The starting design is an 82-residue minibinder that lays two helices against a helical face of a non-specific lipid-transfer protein from Lamiales. Every structure and binding effect described here is inferred by computation, and none has been observed in an experiment.

Target sequence: MMFCLVITAPPPHAEAAITCARVLSGLSPCLVYLQRGGPVPPSCCDGVRSLNNDAPTTPDVQAACRCIKSLVPSAGANPTFVNSLAGICHVNIPYKYSPSLDCSK

Starting binder sequence: NERRRRELESFLRDIKKAKKQFKKLNKEAEKIFKERLRSPGGDRREIMEELRNFKQRQKTFKDLLEKAIAELEEELEELAEQ

Modelled complex:
Amino acid sequence: MMFCLVITAPPPHAEAAITCARVLSGLSPCLVYLQRGGPVPPSCCDGVRSLNNDAPTTPDVQAACRCIKSLVPSAGANPTFVNSLAGICHVNIPYKYSPSLDCSK
Amino acid sequence: NERRRRELESFLRDIKKAKKQFKKLNKEAEKIFKERLRSPGGDRREIMEELRNFKQRQKTFKDLLEKAIAELEEELEELAEQ
């Protein structure tokens, strides 16, 4: 453990509080939209917003990113609809999904 | 505490609903595969390979949903023991 990391900030790369179960619960109301498009239910946007609020640190965002990267293909989600969701729900999400997305940033 | 328990119960409810929805969506998709297999001129081997890959992805996501349910139920049980 580096001396500087202990003194001034929480440890970098500390284990994230966000889990894949939490990510899935937040995005689960969006499932039909992510597969088929169409109207976005209010519960979907509520879930996205709540998840974003629960991921305040960089490790949280990186953990959520890794979960989404595995969930999108297995759920049959359309990448275009995934990327449209932040704008539709008016939530600032720092990542744009692609199959090659680098979650280390 | 009571707030965390309510959050976990809400997450669990949402995931269980998603599991039921996913099952419905998968039945609809399988129907489309069956219709394609009946159509003349289609490449039957290619359609069957697509169906096998679809089934594997279904299983992967179903397993993720079930794992999430189990983890949330375990966390709720631990919280109740406090």

On the binder's first helix, F11 and I15 cover the target's R22, L24 and S25, while F22 and L25 reach the target's L31 and its neighbors, and E28 forms a salt bridge with target R36. On the second helix, F61 lies among the target's L24, L71, S74 and A75, flanked by binder residues R57, T60, L64 and L65. Farther along, the binder's A68 meets target A21.

The first design is A29R/I69E, at two binder positions that make no lasting contact with the target. Introduced into the starting binder, the pair produces a predicted gain in binding. Neither new side chain engages the target either. Elsewhere, binder D14 trades its hydrogen bond with target S28 for one with S25, and binder A18 leaves S28. Charged residues may suit these positions better, but the contacts do not explain the gain. This design becomes the current lead.

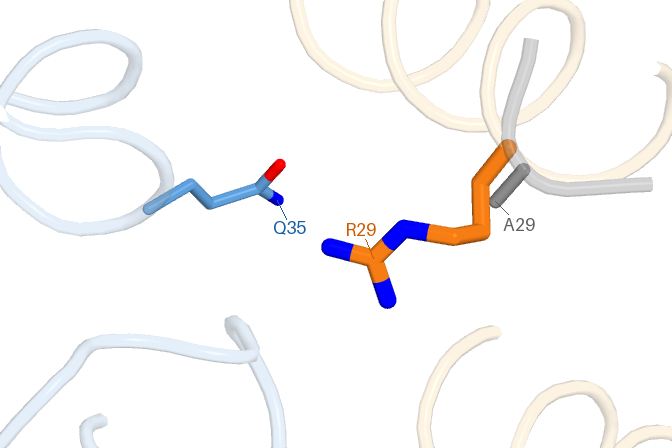
A29R near target Q35, with the old side chain in gray, the new one in orange and the target in blue. Only one of the repeated predictions is pictured each time, with dashes for its possible hydrogen bonds; the text goes by what most predictions agree on, which may be fewer bonds.

Next comes F11N/Q21V/F22L. Binder F11 rests on the target's R22 and S25, Q21 on V32, and F22 on L31 and A75. The computed effect on binding is strongly detrimental. N11 hydrogen-bonds to target S25 but gives up R22, V21 only grazes L31 and V32, and L22 has no stable hold on the target. Losing the surface of both aromatic rings is a plausible cause, although the three swaps cannot be separated.

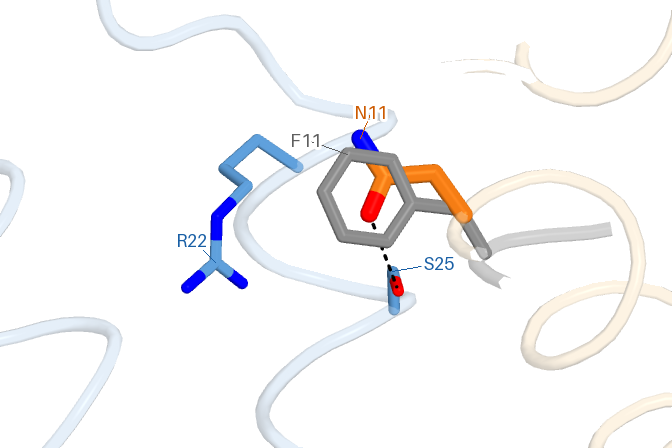
F11N beside the target's R22 and S25.

Consider Q21W/L25T, where binder Q21 touches target V32 and binder L25 sits against L31, V32 and Q35. In the model, this pair worsens binding. W21 spreads over those same target residues, while T25 keeps only a hydrogen bond to Q35, and binder F22 loses L31 and A75. A short polar threonine may be a poor substitute for leucine on this largely greasy patch, or the tryptophan may be displacing F22.

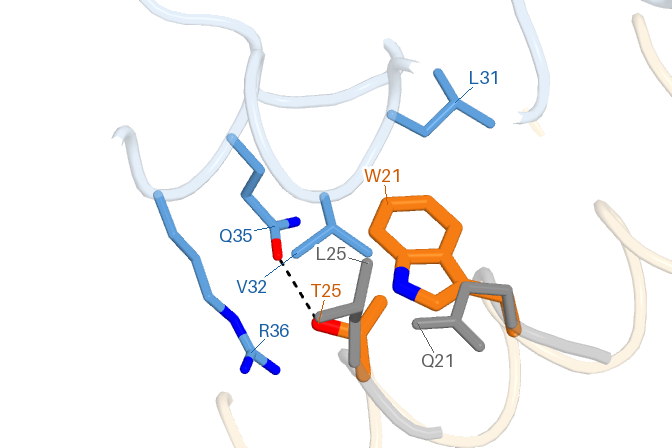
Q21W and L25T with the target's L31, V32, Q35 and R36.

F22L/R29S changes the binder ring that touches target L31 and A75, together with an arginine that has no steady partner. For this design, predicted binding is much lower. The model cannot place the binder reliably, so there are no new contacts to read. Both designs containing F22L fare badly, which suggests that leucine lacks the reach needed here, though it never appears alone.

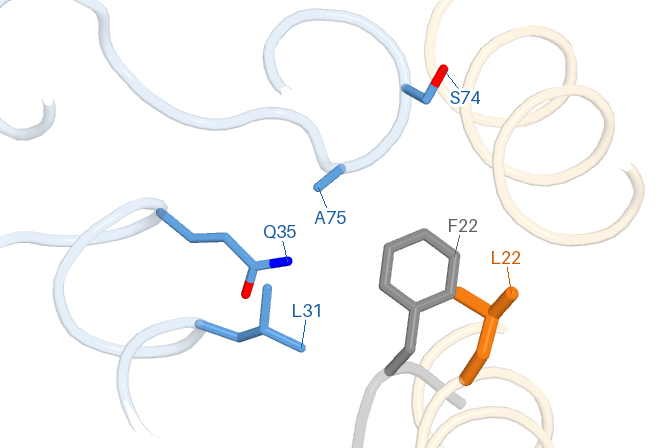
F22L among the target's L31, Q35, S74 and A75.

In T60Q/E71V, the outgoing binder residues are T60, which lies against target S74, and E71, which just brushes A21. Applied to the current lead, the pair is predicted to be highly detrimental. No dependable docked arrangement emerges. Glutamine may be too long for the space beside S74, and valine favors a helix less than glutamate does, so either swap could be responsible.

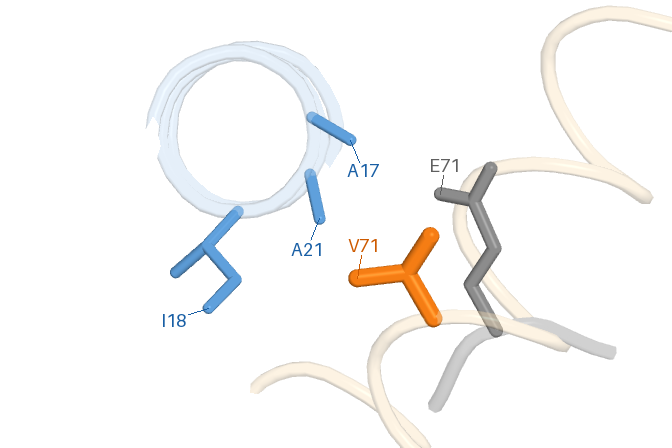
E71V near the target's A17, I18 and A21.

L72Q is a single swap of a binder leucine that rests on target A21. Introduced into the current lead, it produces a large computed loss in binding. The binder's placement again becomes uncertain. An alanine's methyl group offers an amide nothing to hydrogen-bond with, so I infer that this position needs a nonpolar side chain.

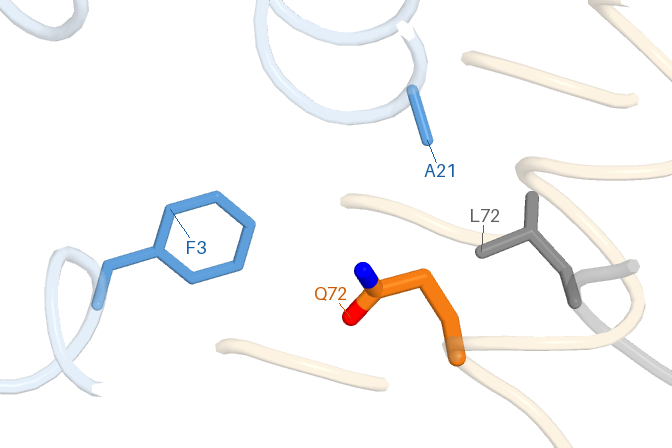
L72Q with the target's F3 and A21.

I15T/T60L alters both helices: binder I15 contacts the target's L24 and S25, and binder T60 contacts S74. The predicted effect is sharply unfavorable, and the model settles on no convincing complex. Threonine at 15 would offer target L24 less hydrocarbon, while leucine at 60 might crowd S74. Both larger replacements for T60 accompany poor results, but each comes with a second swap.

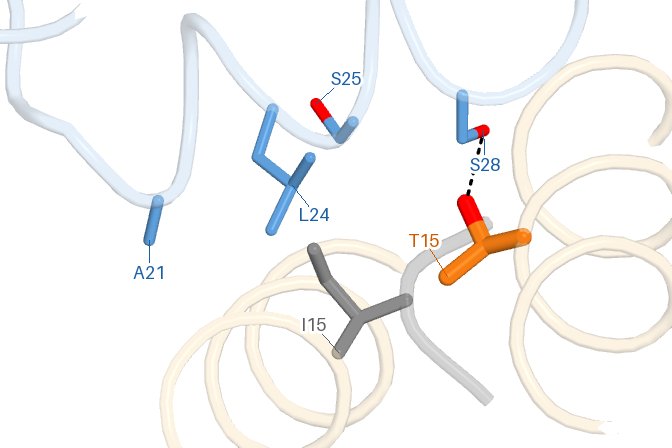
I15T with the target's A21, L24, S25 and S28.

Now take L72F, which exchanges the binder leucine on target A21 for an aromatic ring. It improves modelled binding greatly. F72 keeps A21 and extends to S25, and binder F61 picks up target L31. Binder D14 lets go of S25 and F22 of A75, apparently at a tolerable cost. Together with the glutamine result, this suggests that the small target side chains here leave room for a broad hydrophobic face. L72F joins the current lead.

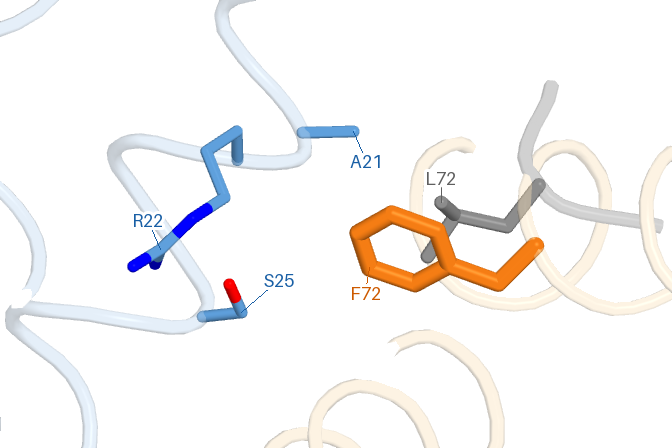
L72F beside the target's A21, R22 and S25.

E28D shortens the binder acid that pairs with target R36. For this swap, predicted binding is essentially steady. D28 keeps the salt bridge and also nestles against the arginine, while binder F22 regains target A75. The long, flexible arginine can presumably meet a carboxylate at either length. The current lead retains E28.

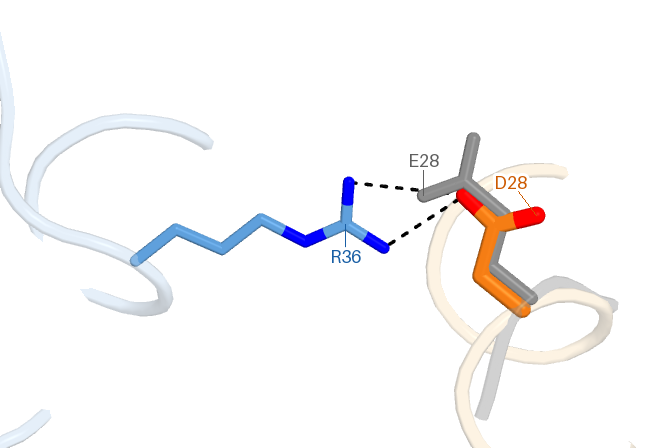
E28D opposite target R36.

D14N/K17R/K23A involves binder D14, which has a backbone hydrogen bond with target S28, and two lysines with no regular target contact. Applied together, these swaps are predicted to be about neutral. N14 preserves the S28 bond and adds one to the backbone of target S25, as an amide can through its donor group. R17 and A23 stay clear of the target. Binder F22 gains A75 and L25 loses V32, so small changes may be cancelling out. The trio is not carried forward.

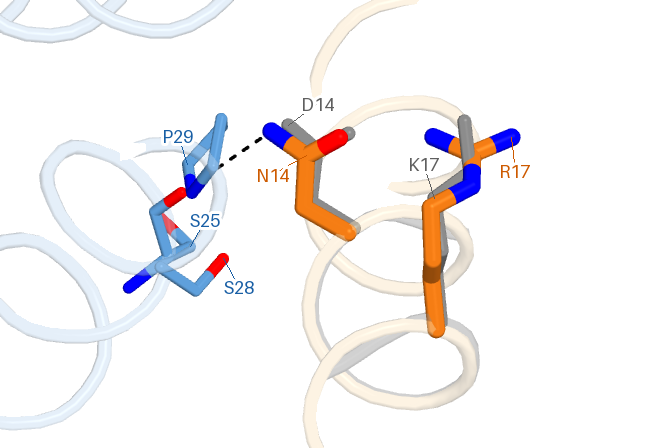
D14N and K17R with the target's S25, S28 and P29.

A68Y puts a tyrosine where the binder's alanine meets target A21. Introduced into the current lead, it produces a steep drop in predicted binding, and the binder no longer has a well-defined position. Contact between two alanines implies a close approach of the helices, which probably leaves no space for a ring.

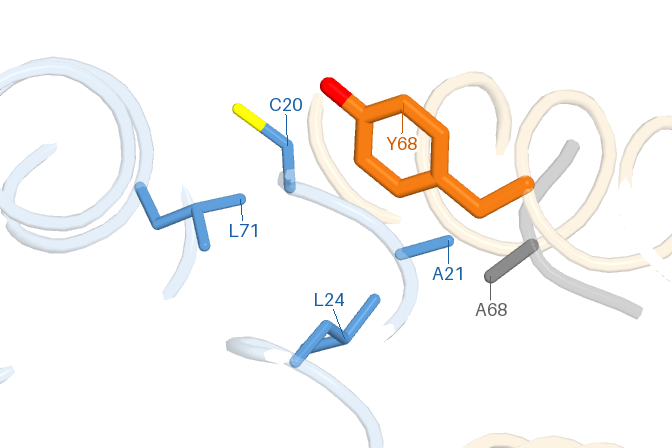
A68Y with the target's C20, A21, L24 and L71.

In D14N/Q58K/L64F, binder D14 has its backbone bond with target S28, Q58 has no steady contact, and L64 only skims the target's L24, L71 and S74. The computed effect on binding is favorable. F64 settles against target S70 and L71, N14 again adds a bond to the S25 backbone, and K58 remains unengaged. Since D14N was part of a neutral design earlier, my guess is that the ring helps by filling a loose spot, but nothing isolates it. All three swaps enter the current lead.

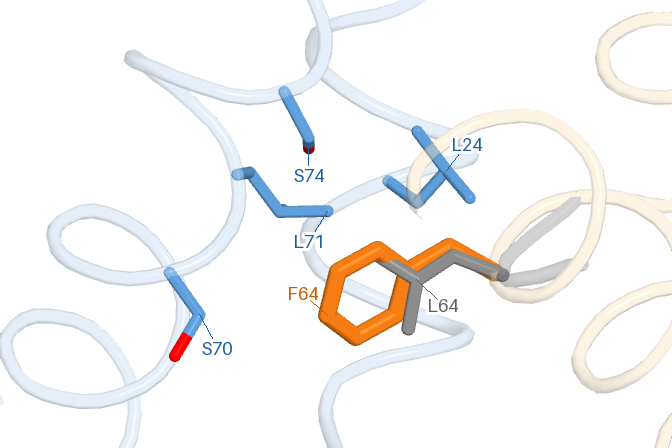
L64F among the target's L24, S70, L71 and S74.

Consider R57Y/F61S. Binder R57 lies along the target's P73 and S74, and F61 touches L24, L31, L71, S74 and A75. This pair worsens predicted binding severely, leaving no trustworthy model of the complex. Serine could hardly fill the hydrophobic space that F61 occupies at the center of the interface. That is the likelier cause, although the tyrosine may contribute.

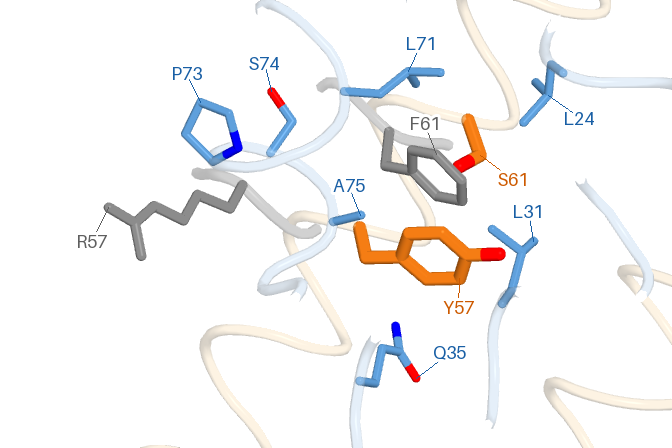
R57Y and F61S with the target's L24, L31, L71, P73, S74 and A75.

F11Q/N14L/F72M changes the binder residues around target S25. F11 also touches target R22 and F72 touches A21, while N14 hydrogen-bonds with both S25 and S28. For this design, computed binding is far lower. Q11 retains only S25 and M72 only A21, and L14 loses the hydrogen bonds, making just glancing contact with S25, S28 and P29. Flexible chains probably cover this surface less well than rings do, but the loss belongs to the three swaps jointly.

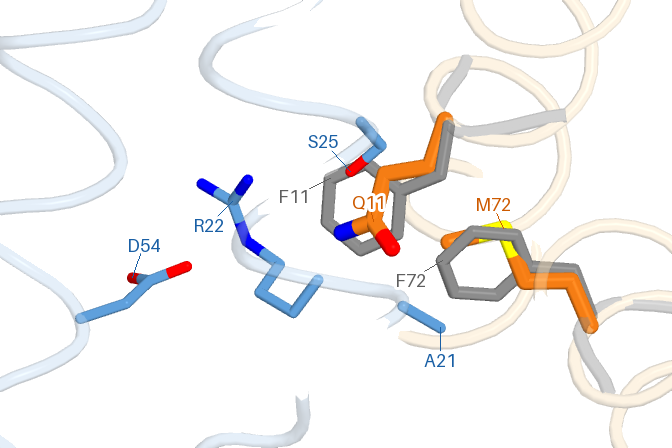
F11Q and F72M with the target's A21, R22, S25 and D54.

A68V makes a modest enlargement of the binder alanine facing target A21. Applied to the current lead, it is predicted to be very damaging to binding. V68 touches target L24 as well as A21, and binder F22 recovers A75, but binder F64 comes away from S70. As with tyrosine, the added bulk probably disturbs a tight fit, and valine's branching is also awkward in a helix. An extra contact need not mean a better interface.

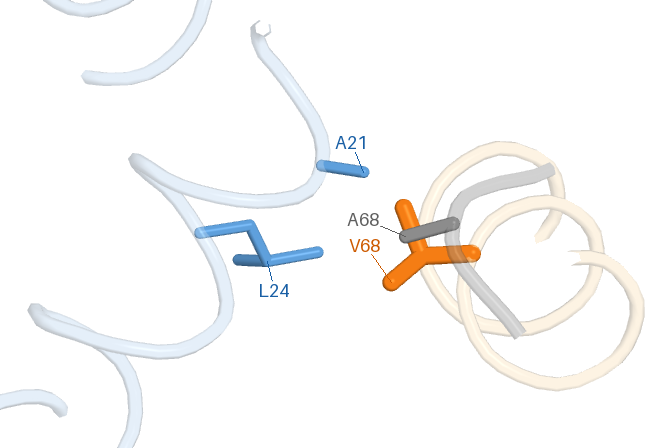
A68V against the target's A21 and L24.

Q56R/R57N changes binder Q56, which has no persistent target contact, and R57, which runs along target P73 and S74. Introduced into the current lead, the pair produces no appreciable change in predicted binding. N57 stays against S74 and hydrogen-bonds to the backbone of P73, while R56 finds no partner. The new bond may compensate for the lost arginine surface. The current lead is unchanged.

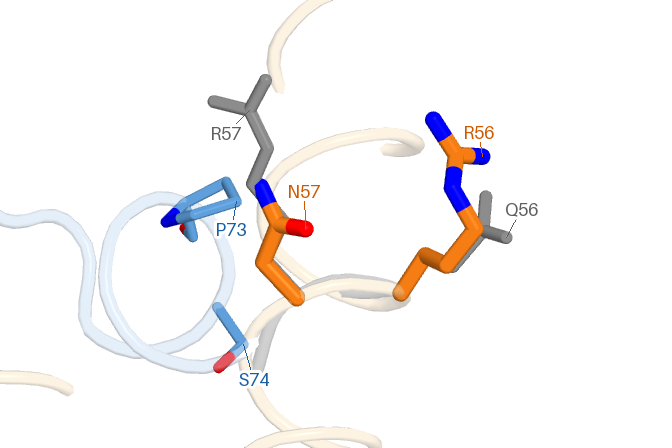
Q56R and R57N near the target's P73 and S74.

The best design overall carries D14N/A29R/Q58K/L64F/I69E/L72F. It is predicted to bind far better than the starting design, and its interface is modelled with confidence.

Final binder sequence: NERRRRELESFLRNIKKAKKQFKKLNKEREKIFKERLRSPGGDRREIMEELRNFKQRKKTFKDFLEKAEAEFEEELEELAEQ

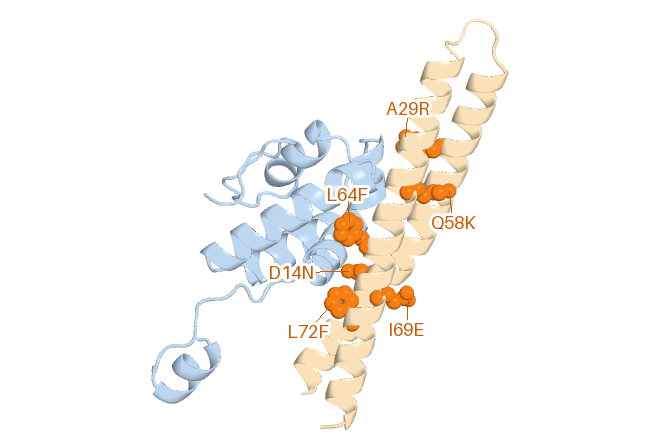
The final complex, with the target in pale blue, the binder in pale orange and the side chains that differ from the start as orange spheres.

For this target, the predictions favor broad hydrophobic coverage with one close approach left uncluttered. The single swaps give the firmest guidance: binder position 72 does best with phenylalanine over target A21 and S25 and poorly with glutamine, while position 68 does best as alanine, with both valine and tyrosine disfavored. The combined swaps suggest keeping binder F61 in the target's L24/L31/L71 patch, F22 and L25 on L31, I15 on L24, and F11 on R22 and S25, and they support F64 against S70 and L71.

At the polar edges, the models accept either acid at binder position 28 opposite target R36, aspartate or asparagine at 14 near S25 and S28, and arginine or asparagine at 57 beside P73 and S74. They argue against making the main hydrophobic contacts smaller or more polar, against adding bulk at 68 and, more tentatively, against enlarging the binder's T60.